Interviewer: How does an antibody grip a surface where charged side chains sit right beside hydrophobic ones? That is the problem posed by this site on a DUF1413 domain-containing protein from Rhodobacterales.

The target sequence is: MTSADRIPIEAALEVRPPGEFRLPELLSDWDGRPIGEKVRLGNAFLREVRKGAFAGIRDAGRKAASGHLYCKES

The starting antibody Fv is: VH: EVQLVESGGGLVQPGGSLRLSCAASGFTLSSYRMSWVRQAPGKGLEWVSVIYTGGDTLYADSVKGRFTISRHNSKNTLYLQMNSLRAEDTAVYYCARGLHDDSVWGQGTTVTVSS VL: DIVMTQSPSFLSASVGDRVTITCRASQGSNNYLAWYQQKPGKAPKLLIYATSYLHSGVPSRFSGSGSGTEFTLTISSLQPEDFATYYCQQLDSSLKYTFGQGTKLEIK

Computed backbone of the complex, before any changes:
């Protein structure tokens, strides 16, 4: 995961309320990104979360129709 | 118990340098965004700098080019190297974890820049 | 850069009063705001995060609300220990943290 993606992701994770979310909610420019980049970033974020890289952020253990679900703990 | 303890403050002349330290306990410092926030006597809070979990840094315009935030992960310690100090840098300097949520602050260390 | 302006800058009130402090952002914000309490000689303490979420250990008389450019902190029944200065705080679009200028609350 590049710094250009990691920094805005960390900032979005800090300010969002607790609860479930999907990766596209963290990036305002998501819809404009190439599909290949979306896939690579989605896989990278999942790996980082499972390694505990973001305190208070967990894999929710399930996937919705619109992508993998994560949880921000309070 | 989660705790932050700042040290290294003191009296320094204009143009001088000082390094502040912030020892963290009860959590892994590199897993969180860490910031320095300062407060001049009788004034409000001013954010100074942040280091992200990946090691990238950002600075307030008032200190950019003069201050450097860093960390030593095995010592679980955050630093602020302050160079070319000015009278307006006089403040209590706080080390803080997660300024928006899950916030933990130290008690601060005082820096006085005076002739 | 976003400027955060608090109203009022100074407030005097009696124990038991309902107190409201407003924070206004100069531009559209990320919609999430934090509130801090600071007593003289002490580090700031987080009260409210994500606009309306109570930080652990904060009394339920404190509440936050708002969206867009206007946010409020409310103390439903003022207590003597609530004498302090209150700051709003936001992460701006440049990923810099910005504090309001503060509201000093005195208890009559």
């Amino acid at each position: 995961m590049t710094s250009a993606d990691r920094i805005p992701i960390e900032a979005a994770l800090e300010v969002r309320p607790p609860g479930e979310f999907r990766l596209p909610e963290l990036l305002s420019d998501w819809d404009g990104r190439p599909i290949g980049e979306k896939v690579r970033l989605g896989n990278a974020f999942l790996r980082e979360v499972r390694k505990g890289a973001f305190a208070g952020i967990r894999d929710a253990g399930r996937k919705a129709a619109s992508g993998h679900l994560y949880c921000k703990e309070s | 118990e989660v705790q932050l303890v700042e040290s290294g403050g003191g009296l320094v002349q204009p143009g001088g340098s000082l390094r502040l330290s912030c020892a963290a306990s009860g959590f892994t410092l590199s897993s969180y965004r860490m910031s320095w926030v300062r407060q001049a006597p009788g004034k409000g809070l001013e954010w100074v700098s942040v280091i992200y979990t990946g090691g990238d840094t950002l600075y307030a315009d008032s200190v950019k080019g003069r201050f450097t935030i860093s960390r030593h992960n095995s010592k679980n310690t955050l630093y602020l190297q302050m160079n070319s100090l000015r009278a307006e840098d006089t403040a209590v300097y706080y080390c803080a974890r997660g300024l928006h949520d899950d916030s933990v602050w130290g008690q601060g260390t005082t820096v006085t820049v005076s002739s | 850069d976003i400027v955060m302006t608090q109203s009022p800058s100074f407030l005097s009130a009696s124990v038991g009063d309902r107190v409201t402090i407003t924070c206004r952002a100069s531009q559209g914000s990320n919609n999430y705001l934090a509130w801090y309490q600071q007593k003289p000689g002490k580090a700031p303490k987080l009260l409210i995060y994500a606009t309306s979420y109570l930080h652990s250990g904060v009394p339920s008389r404190f509440s936050g609300s708002g969206s867009g450019t206007e946010f409020t902190l409310t103390i439903s029944s003022l207590q003597p220990e609530d004498f302090a200065t209150y700051y709003c705080q936001q992460l701006d679009s440049s990923l810099k943290y910005t504090f309001g200028q503060g509201t000093k609350l005195e208890i009559k």

Designer: The site combines a helical stretch, carrying Arg6, Ile7, Glu10, Glu14 and Val15, with loops that include Pro17, Pro18 and Ala55. Every structure and binding effect here is computed, and none is measured. Numbering runs sequentially along each chain, with no antibody scheme, and binder residues are marked heavy-chain or light-chain.

Interviewer: True or false: heavy-chain Gly54Glu is predicted to cost the binder some binding.

Designer: True, a great deal. This CDR-H2 glycine only grazes target Arg6 and Glu10, and the variant yields no reliable pose. A glutamate may crowd the loop or repel Glu10, but that is inference.

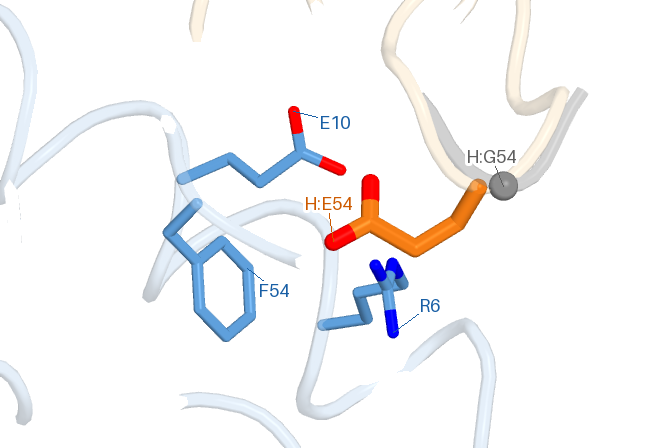
Heavy-chain Gly54Glu laid onto the earlier pose near target Arg6, Glu10 and Phe54, with the old side chain gray, the new one orange and target residues blue. Only one of the repeated predictions is pictured each time, with dashes for its possible hydrogen bonds; the text counts only contacts that most of the models share.

Interviewer: Is it correct that light-chain Tyr32Leu outperforms the working design in the predictions?

Designer: Incorrect; it underperforms. The CDR-L1 tyrosine lies against target Val15, Arg16 and Pro17, while leucine reaches only Val15. A broad ring seems better suited to covering the turn from helix into loop.

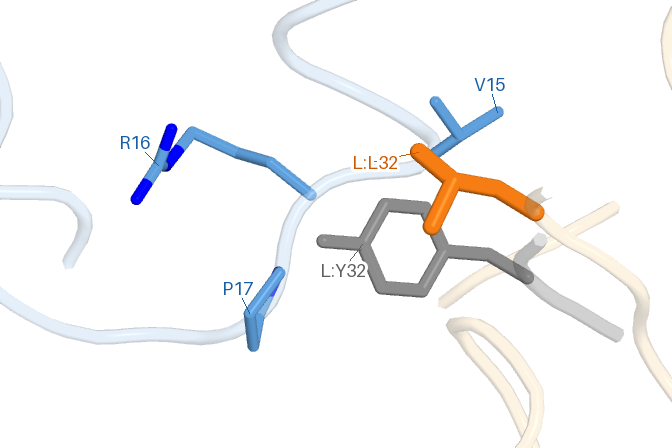
Light-chain Tyr32Leu with target Val15, Arg16 and Pro17.

Interviewer: Will heavy-chain Arg33Asn/light-chain Ala50Val let the binder engage the target more strongly?

Designer: No, far less strongly, by prediction. The CDR-H1 arginine forms salt bridges with target Glu10 and Glu14 and hydrogen-bonds to the Glu10 backbone, while the CDR-L2 alanine touches Pro17. The variant has no dependable pose. Asparagine may be too short or valine too bulky; this trial cannot separate them.

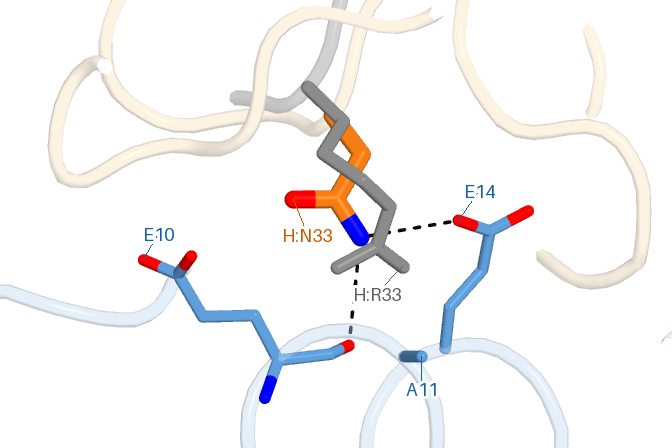
Heavy-chain Arg33Asn with target Glu10, Ala11 and Glu14.

Interviewer: Does light-chain Tyr53Leu impair predicted binding?

Designer: Yes, it does. This CDR-L2 tyrosine covers target Pro17 and Pro18, and leucine keeps only Pro17. Heavy-chain Asp101 also loses its packing against target Glu14. Aromatic faces stack well on proline rings, which probably favors tyrosine here.

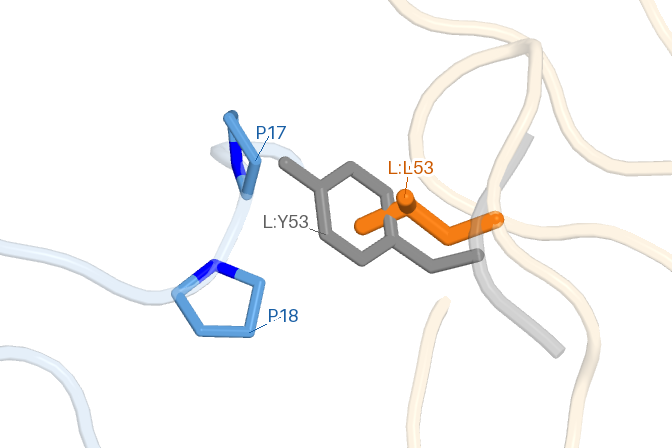
Light-chain Tyr53Leu with target Pro17 and Pro18.

Interviewer: Any binding penalty from heavy-chain Leu58Phe?

Designer: None is predicted, and no bonus either. The CDR-H2 leucine has no lasting contact with the target, whereas phenylalanine reaches Ile7. That isoleucine already has neighbors such as heavy-chain Tyr52 and light-chain Leu95, so more cover may add little. The leucine stays.

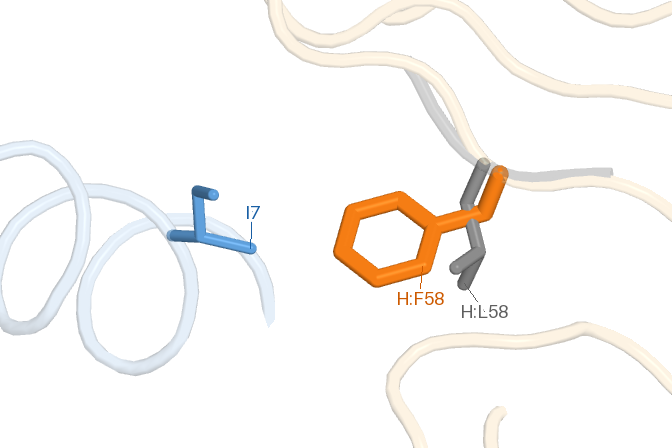
Heavy-chain Leu58Phe with target Ile7.

Interviewer: Does heavy-chain Thr53Tyr make for a better or a worse binder?

Designer: A far worse one, as modelled. The CDR-H2 threonine hydrogen-bonds to target Arg6 and Glu10 and nestles against Glu10. Tyrosine keeps the bond from its backbone to Glu10 but loses the side-chain bonds, resting on target Ala53 instead. Heavy-chain Asp56 gains packing on target Ser3, but heavy-chain Arg33 loses its salt bridge with Glu10. The spot appears to need a hydroxyl held close to the backbone.

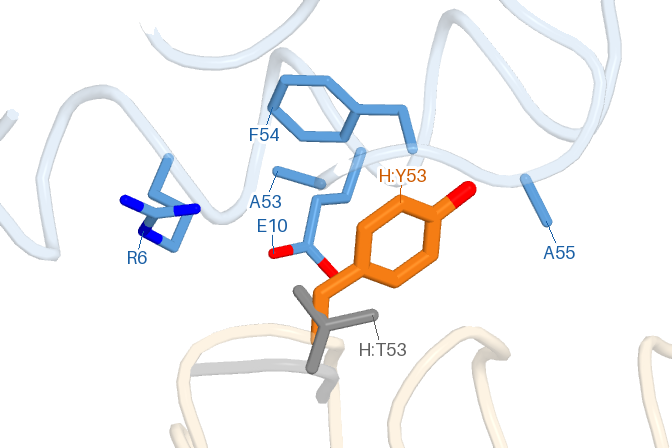
Heavy-chain Thr53Tyr with target Arg6, Glu10, Ala53, Phe54 and Ala55.

Interviewer: True or false: heavy-chain Leu99Tyr/light-chain Tyr49Asp is expected to lose binding.

Designer: True, and the predicted loss is large. The CDR-H3 leucine hydrogen-bonds through its backbone to target Glu14, and the framework tyrosine rests on Pro18. No trustworthy pose emerges for the variant. The added bulk could disturb CDR-H3, or aspartate could be a poor partner for proline, or both.

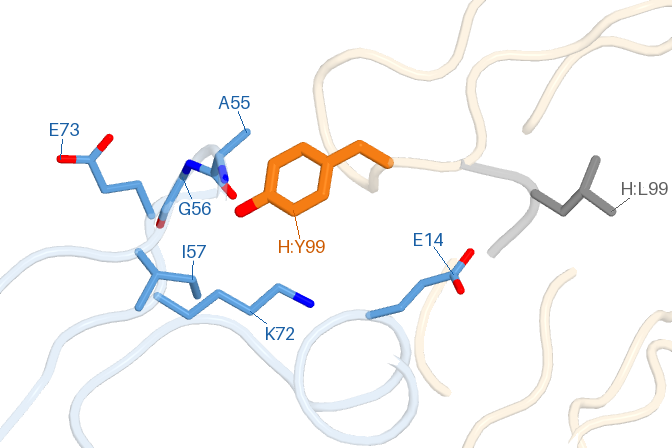
Heavy-chain Leu99Tyr laid onto the earlier pose near target Glu14, Ala55, Gly56 and Lys72.

Interviewer: Is it correct to expect light-chain Tyr49Phe to outperform the working design?

Designer: Incorrect; predicted performance is on par. Phenylalanine meets target Pro18 just as tyrosine does, suggesting that the ring makes the contact and the hydroxyl is dispensable. The working design is still the starting one.

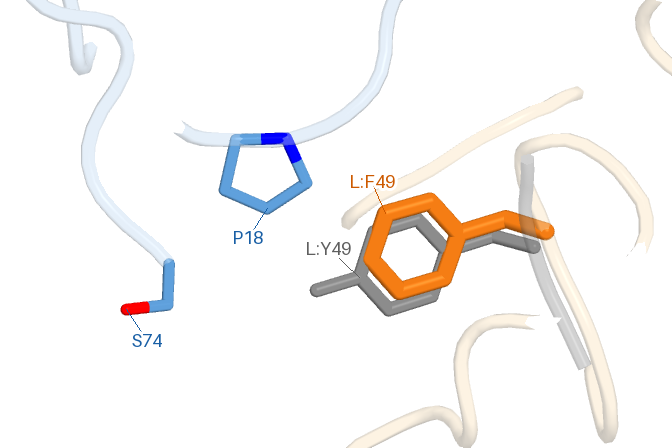
Light-chain Tyr49Phe with target Pro18 and Ser74.

Interviewer: Will heavy-chain Gly98His/Asp101Tyr let the binder engage the target more strongly?

Designer: Yes, more strongly in the prediction, and both CDR-H3 mutations enter the working design. The aspartate forms a salt bridge with target Lys72 but also puts a negative charge beside Glu14. Tyrosine packs against both residues and hydrogen-bonds to the backbone of target Glu73. The histidine, like the glycine, only brushes Glu14, and heavy-chain Arg33 loses its bond to the Glu10 backbone. Trading repulsion for packing is a plausible explanation, though neither mutation can be credited alone.

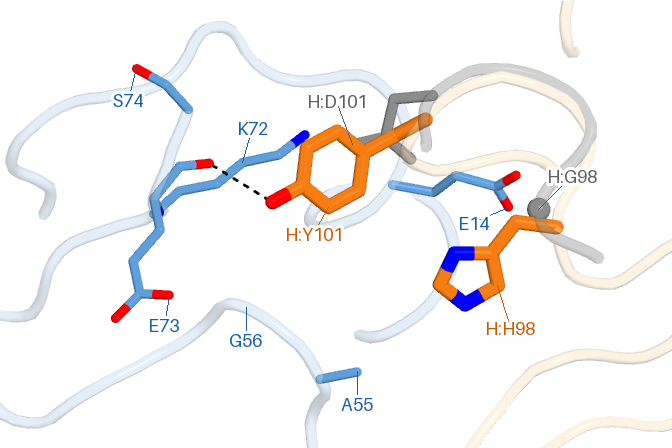
Heavy-chain Gly98His/Asp101Tyr with target Glu14, Lys72 and Glu73.

Interviewer: Does heavy-chain His100Tyr/Tyr101Ser impair binding?

Designer: Yes, predicted binding is badly impaired. The histidine packs against target Glu14 and Val15, and its backbone hydrogen-bonds to Glu14; its replacement keeps only the Glu14 packing. Serine gives up the neighboring tyrosine's contacts with target Glu14, Lys72 and Glu73. Heavy-chain Arg33 regains its bond to the Glu10 backbone, but CDR-H3 loses much of its hold, and either mutation could be responsible.

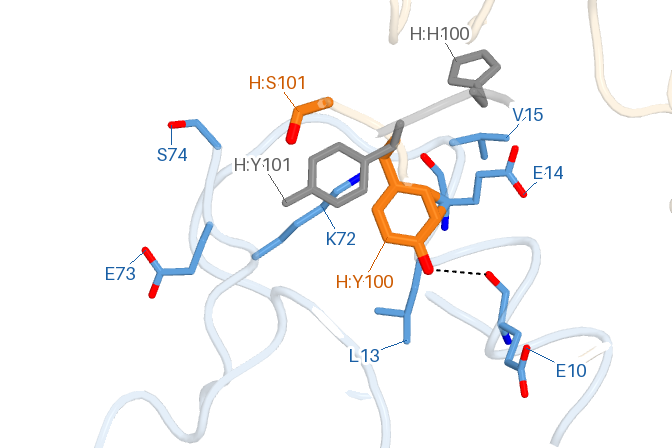
Heavy-chain His100Tyr/Tyr101Ser with target Glu14, Val15, Lys72 and Glu73.

Interviewer: Any binding penalty from heavy-chain Arg33Lys/light-chain Tyr97Leu?

Designer: Yes, a predicted penalty. Lysine keeps the salt bridge to target Glu14 but lets go of Glu10. The CDR-L3 tyrosine packs against Glu14 and hydrogen-bonds to it, while leucine makes no stable contact. Both changes leave the target's glutamates with less support, so the cost cannot be assigned to one.

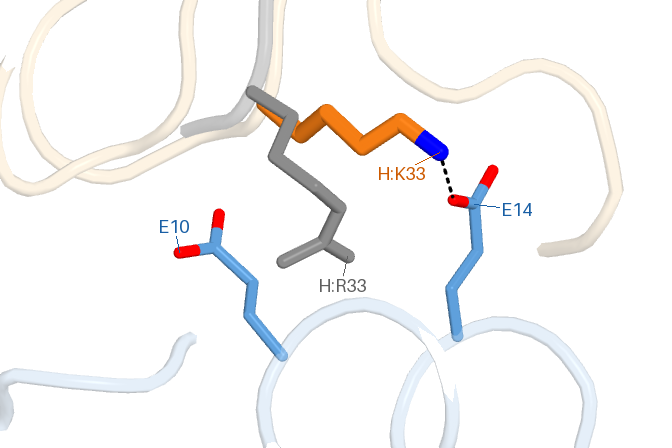
Heavy-chain Arg33Lys with target Glu10 and Glu14.

Interviewer: Would you judge the heavy-chain Tyr32Asn variant a better or a worse binder?

Designer: A worse binder, as computed. The CDR-H1 tyrosine sits against target Ala55, which asparagine hardly reaches. Heavy-chain Arg33 recovers its bond to the Glu10 backbone, but that apparently does not make up for losing the ring over a nonpolar patch.

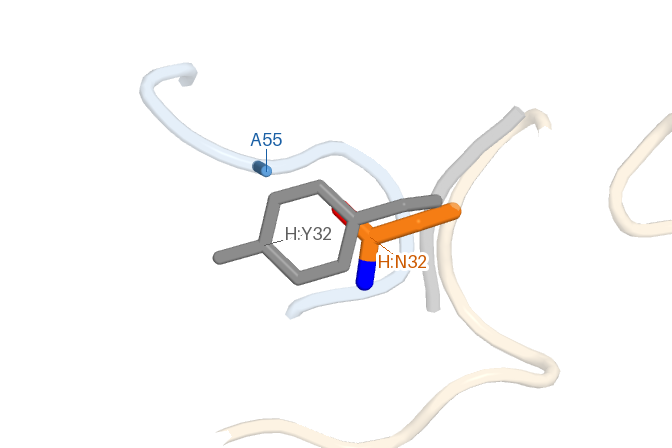
Heavy-chain Tyr32Asn with target Ala55.

Interviewer: True or false: light-chain Leu91Ile would cost some predicted binding.

Designer: False; it gains binding in the model and joins the working design. The CDR-L3 leucine contacts target Ala11 and Val15. Isoleucine keeps those contacts and adds Glu14. The two are equal in size and similarly hydrophobic, so branching nearer the backbone probably fits this face of the helix better.

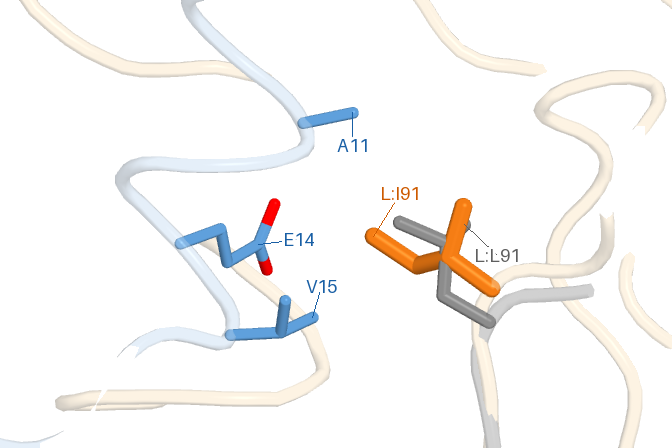
Light-chain Leu91Ile with target Ala11, Glu14 and Val15.

Interviewer: Is it correct that heavy-chain Arg33Gln is predicted to beat the working design?

Designer: Incorrect; the two are about level, and arginine stays. Glutamine gives up the salt bridges but still packs against target Glu10 and Glu14, and it hydrogen-bonds to the Glu10 backbone. Heavy-chain Thr53 gains a bond to the backbone of target Ala53, while light-chain Ile91 loses touch with Glu14. Positive charge therefore looks optional. Reaching both glutamates may matter more, which would fit the earlier lysine and asparagine variants, although each carried another mutation.

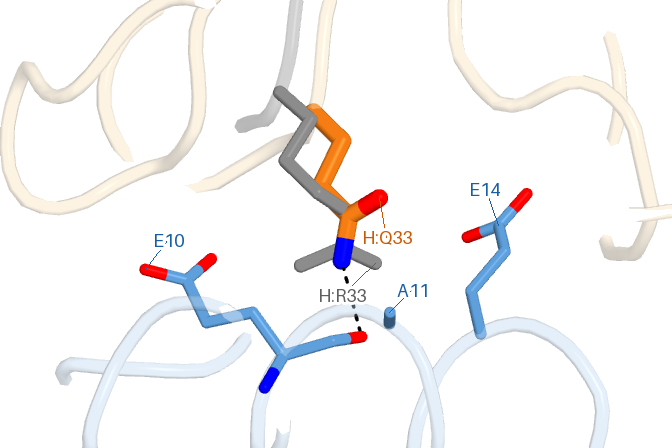
Heavy-chain Arg33Gln with target Glu10, Ala11 and Glu14.

Interviewer: Will heavy-chain Gly54Glu, made on the current working design, let it engage more strongly?

Designer: No, predicted binding is much weaker. This time there is a pose, in which the glutamate packs against target Arg6 and forms a salt bridge that glycine cannot. However, heavy-chain Thr53 loses the hydrogen bond from its backbone to target Glu10. With the same outcome in both backgrounds, the loop may depend on glycine's small size or flexibility more than it benefits from an ion pair.

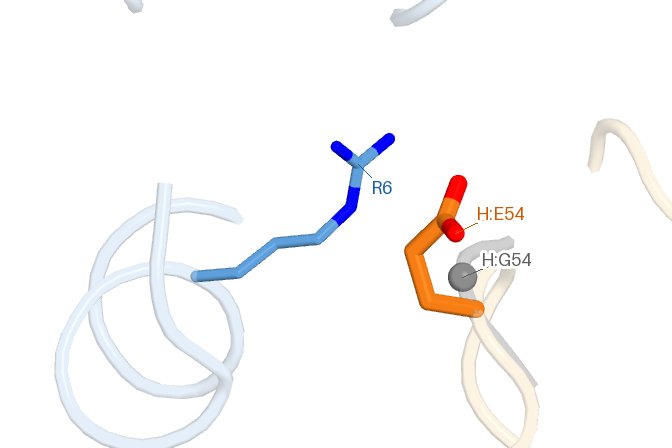
Heavy-chain Gly54Glu with target Arg6.

Interviewer: Does heavy-chain Leu29Phe impair binding?

Designer: No, it improves predicted binding and is carried forward. Neither residue at this CDR-H1 position has a steady contact with the target. Nearby, heavy-chain Ser31 comes to rest on target Ala55, while light-chain Ala50 loses contact with Pro17. The larger side chain may reposition the loop from within, but the contacts do not establish the cause.

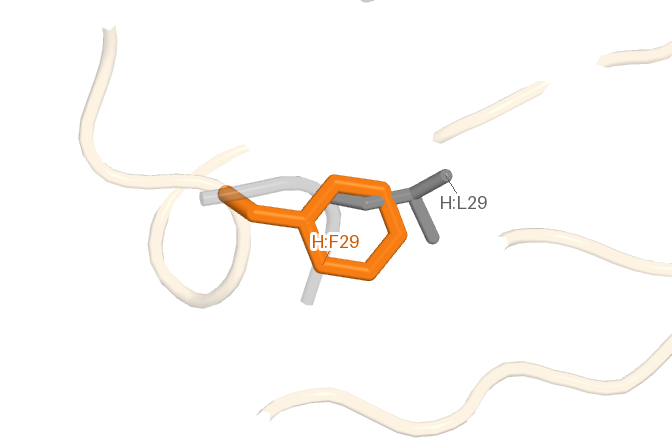
Heavy-chain Leu29Phe, with no target residue close enough to be drawn.

Interviewer: Any binding penalty from light-chain Ile91Ser?

Designer: Yes, a large one is predicted. Isoleucine fits against target Ala11, Glu14 and Val15, and with serine no convincing pose is found. A small polar side chain presumably leaves unfilled a hydrophobic space that leucine and isoleucine can both occupy.

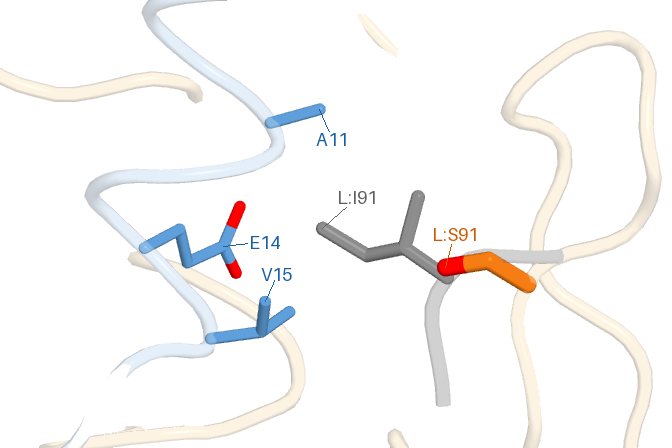
Light-chain Ile91Ser with target Ala11, Glu14 and Val15.

Interviewer: Which design comes out best overall?

Designer: The one with heavy-chain Leu29Phe/Gly98His/Asp101Tyr and light-chain Leu91Ile. It is predicted to bind far better than the start, with a confidently modelled interface. In that structure, heavy-chain His98 packs against target Glu14, and heavy-chain Ser31 forms a backbone-to-backbone hydrogen bond with target Ala55.

Its sequence is: VH: EVQLVESGGGLVQPGGSLRLSCAASGFTFSSYRMSWVRQAPGKGLEWVSVIYTGGDTLYADSVKGRFTISRHNSKNTLYLQMNSLRAEDTAVYYCARHLHYDSVWGQGTTVTVSS VL: DIVMTQSPSFLSASVGDRVTITCRASQGSNNYLAWYQQKPGKAPKLLIYATSYLHSGVPSRFSGSGSGTEFTLTISSLQPEDFATYYCQQIDSSLKYTFGQGTKLEIK

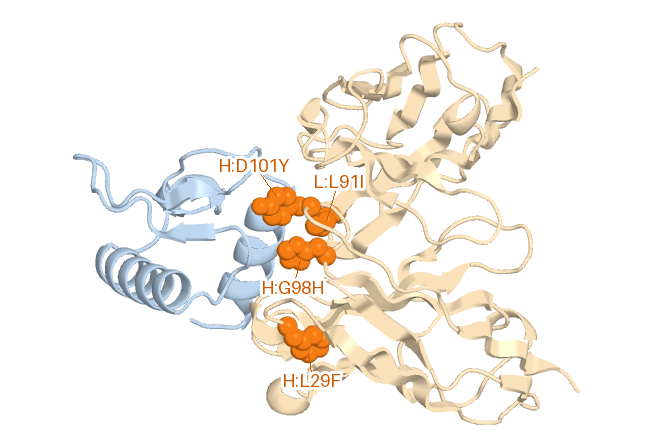
The whole final complex, with the target pale blue, the binder pale orange and side chains that differ from the start as orange spheres.

Interviewer: So what does this target want from a binder?

Designer: The predictions favor close packing and hydrogen bonds around target Glu10 and Glu14. Glu10 suits the small hydroxyl side chain of heavy-chain Thr53, with Gly54 beside it, and heavy-chain position 33 takes arginine or glutamine to span both glutamates. Glu14 is held by the backbone of heavy-chain Leu99 and His100 and by light-chain Tyr97. Heavy-chain His98 and Tyr101 are favored as a pair, with the tyrosine extending to target Lys72 and Glu73.

On the nonpolar patches, the predictions favor isoleucine at light-chain position 91 against target Ala11 and Val15, aromatic rings at light-chain positions 32, 49 and 53 along the proline loop, and heavy-chain Tyr32 over target Ala55. Behind the interface, they prefer phenylalanine at heavy-chain position 29.

They argue against a bulky ring at heavy-chain position 53, glutamate at heavy-chain position 54, serine at light-chain position 91, and smaller substitutes for the tyrosines covering the target's loops. A salt bridge alone is a poor guide here, since one can be gained while predicted binding falls, or lost while it holds.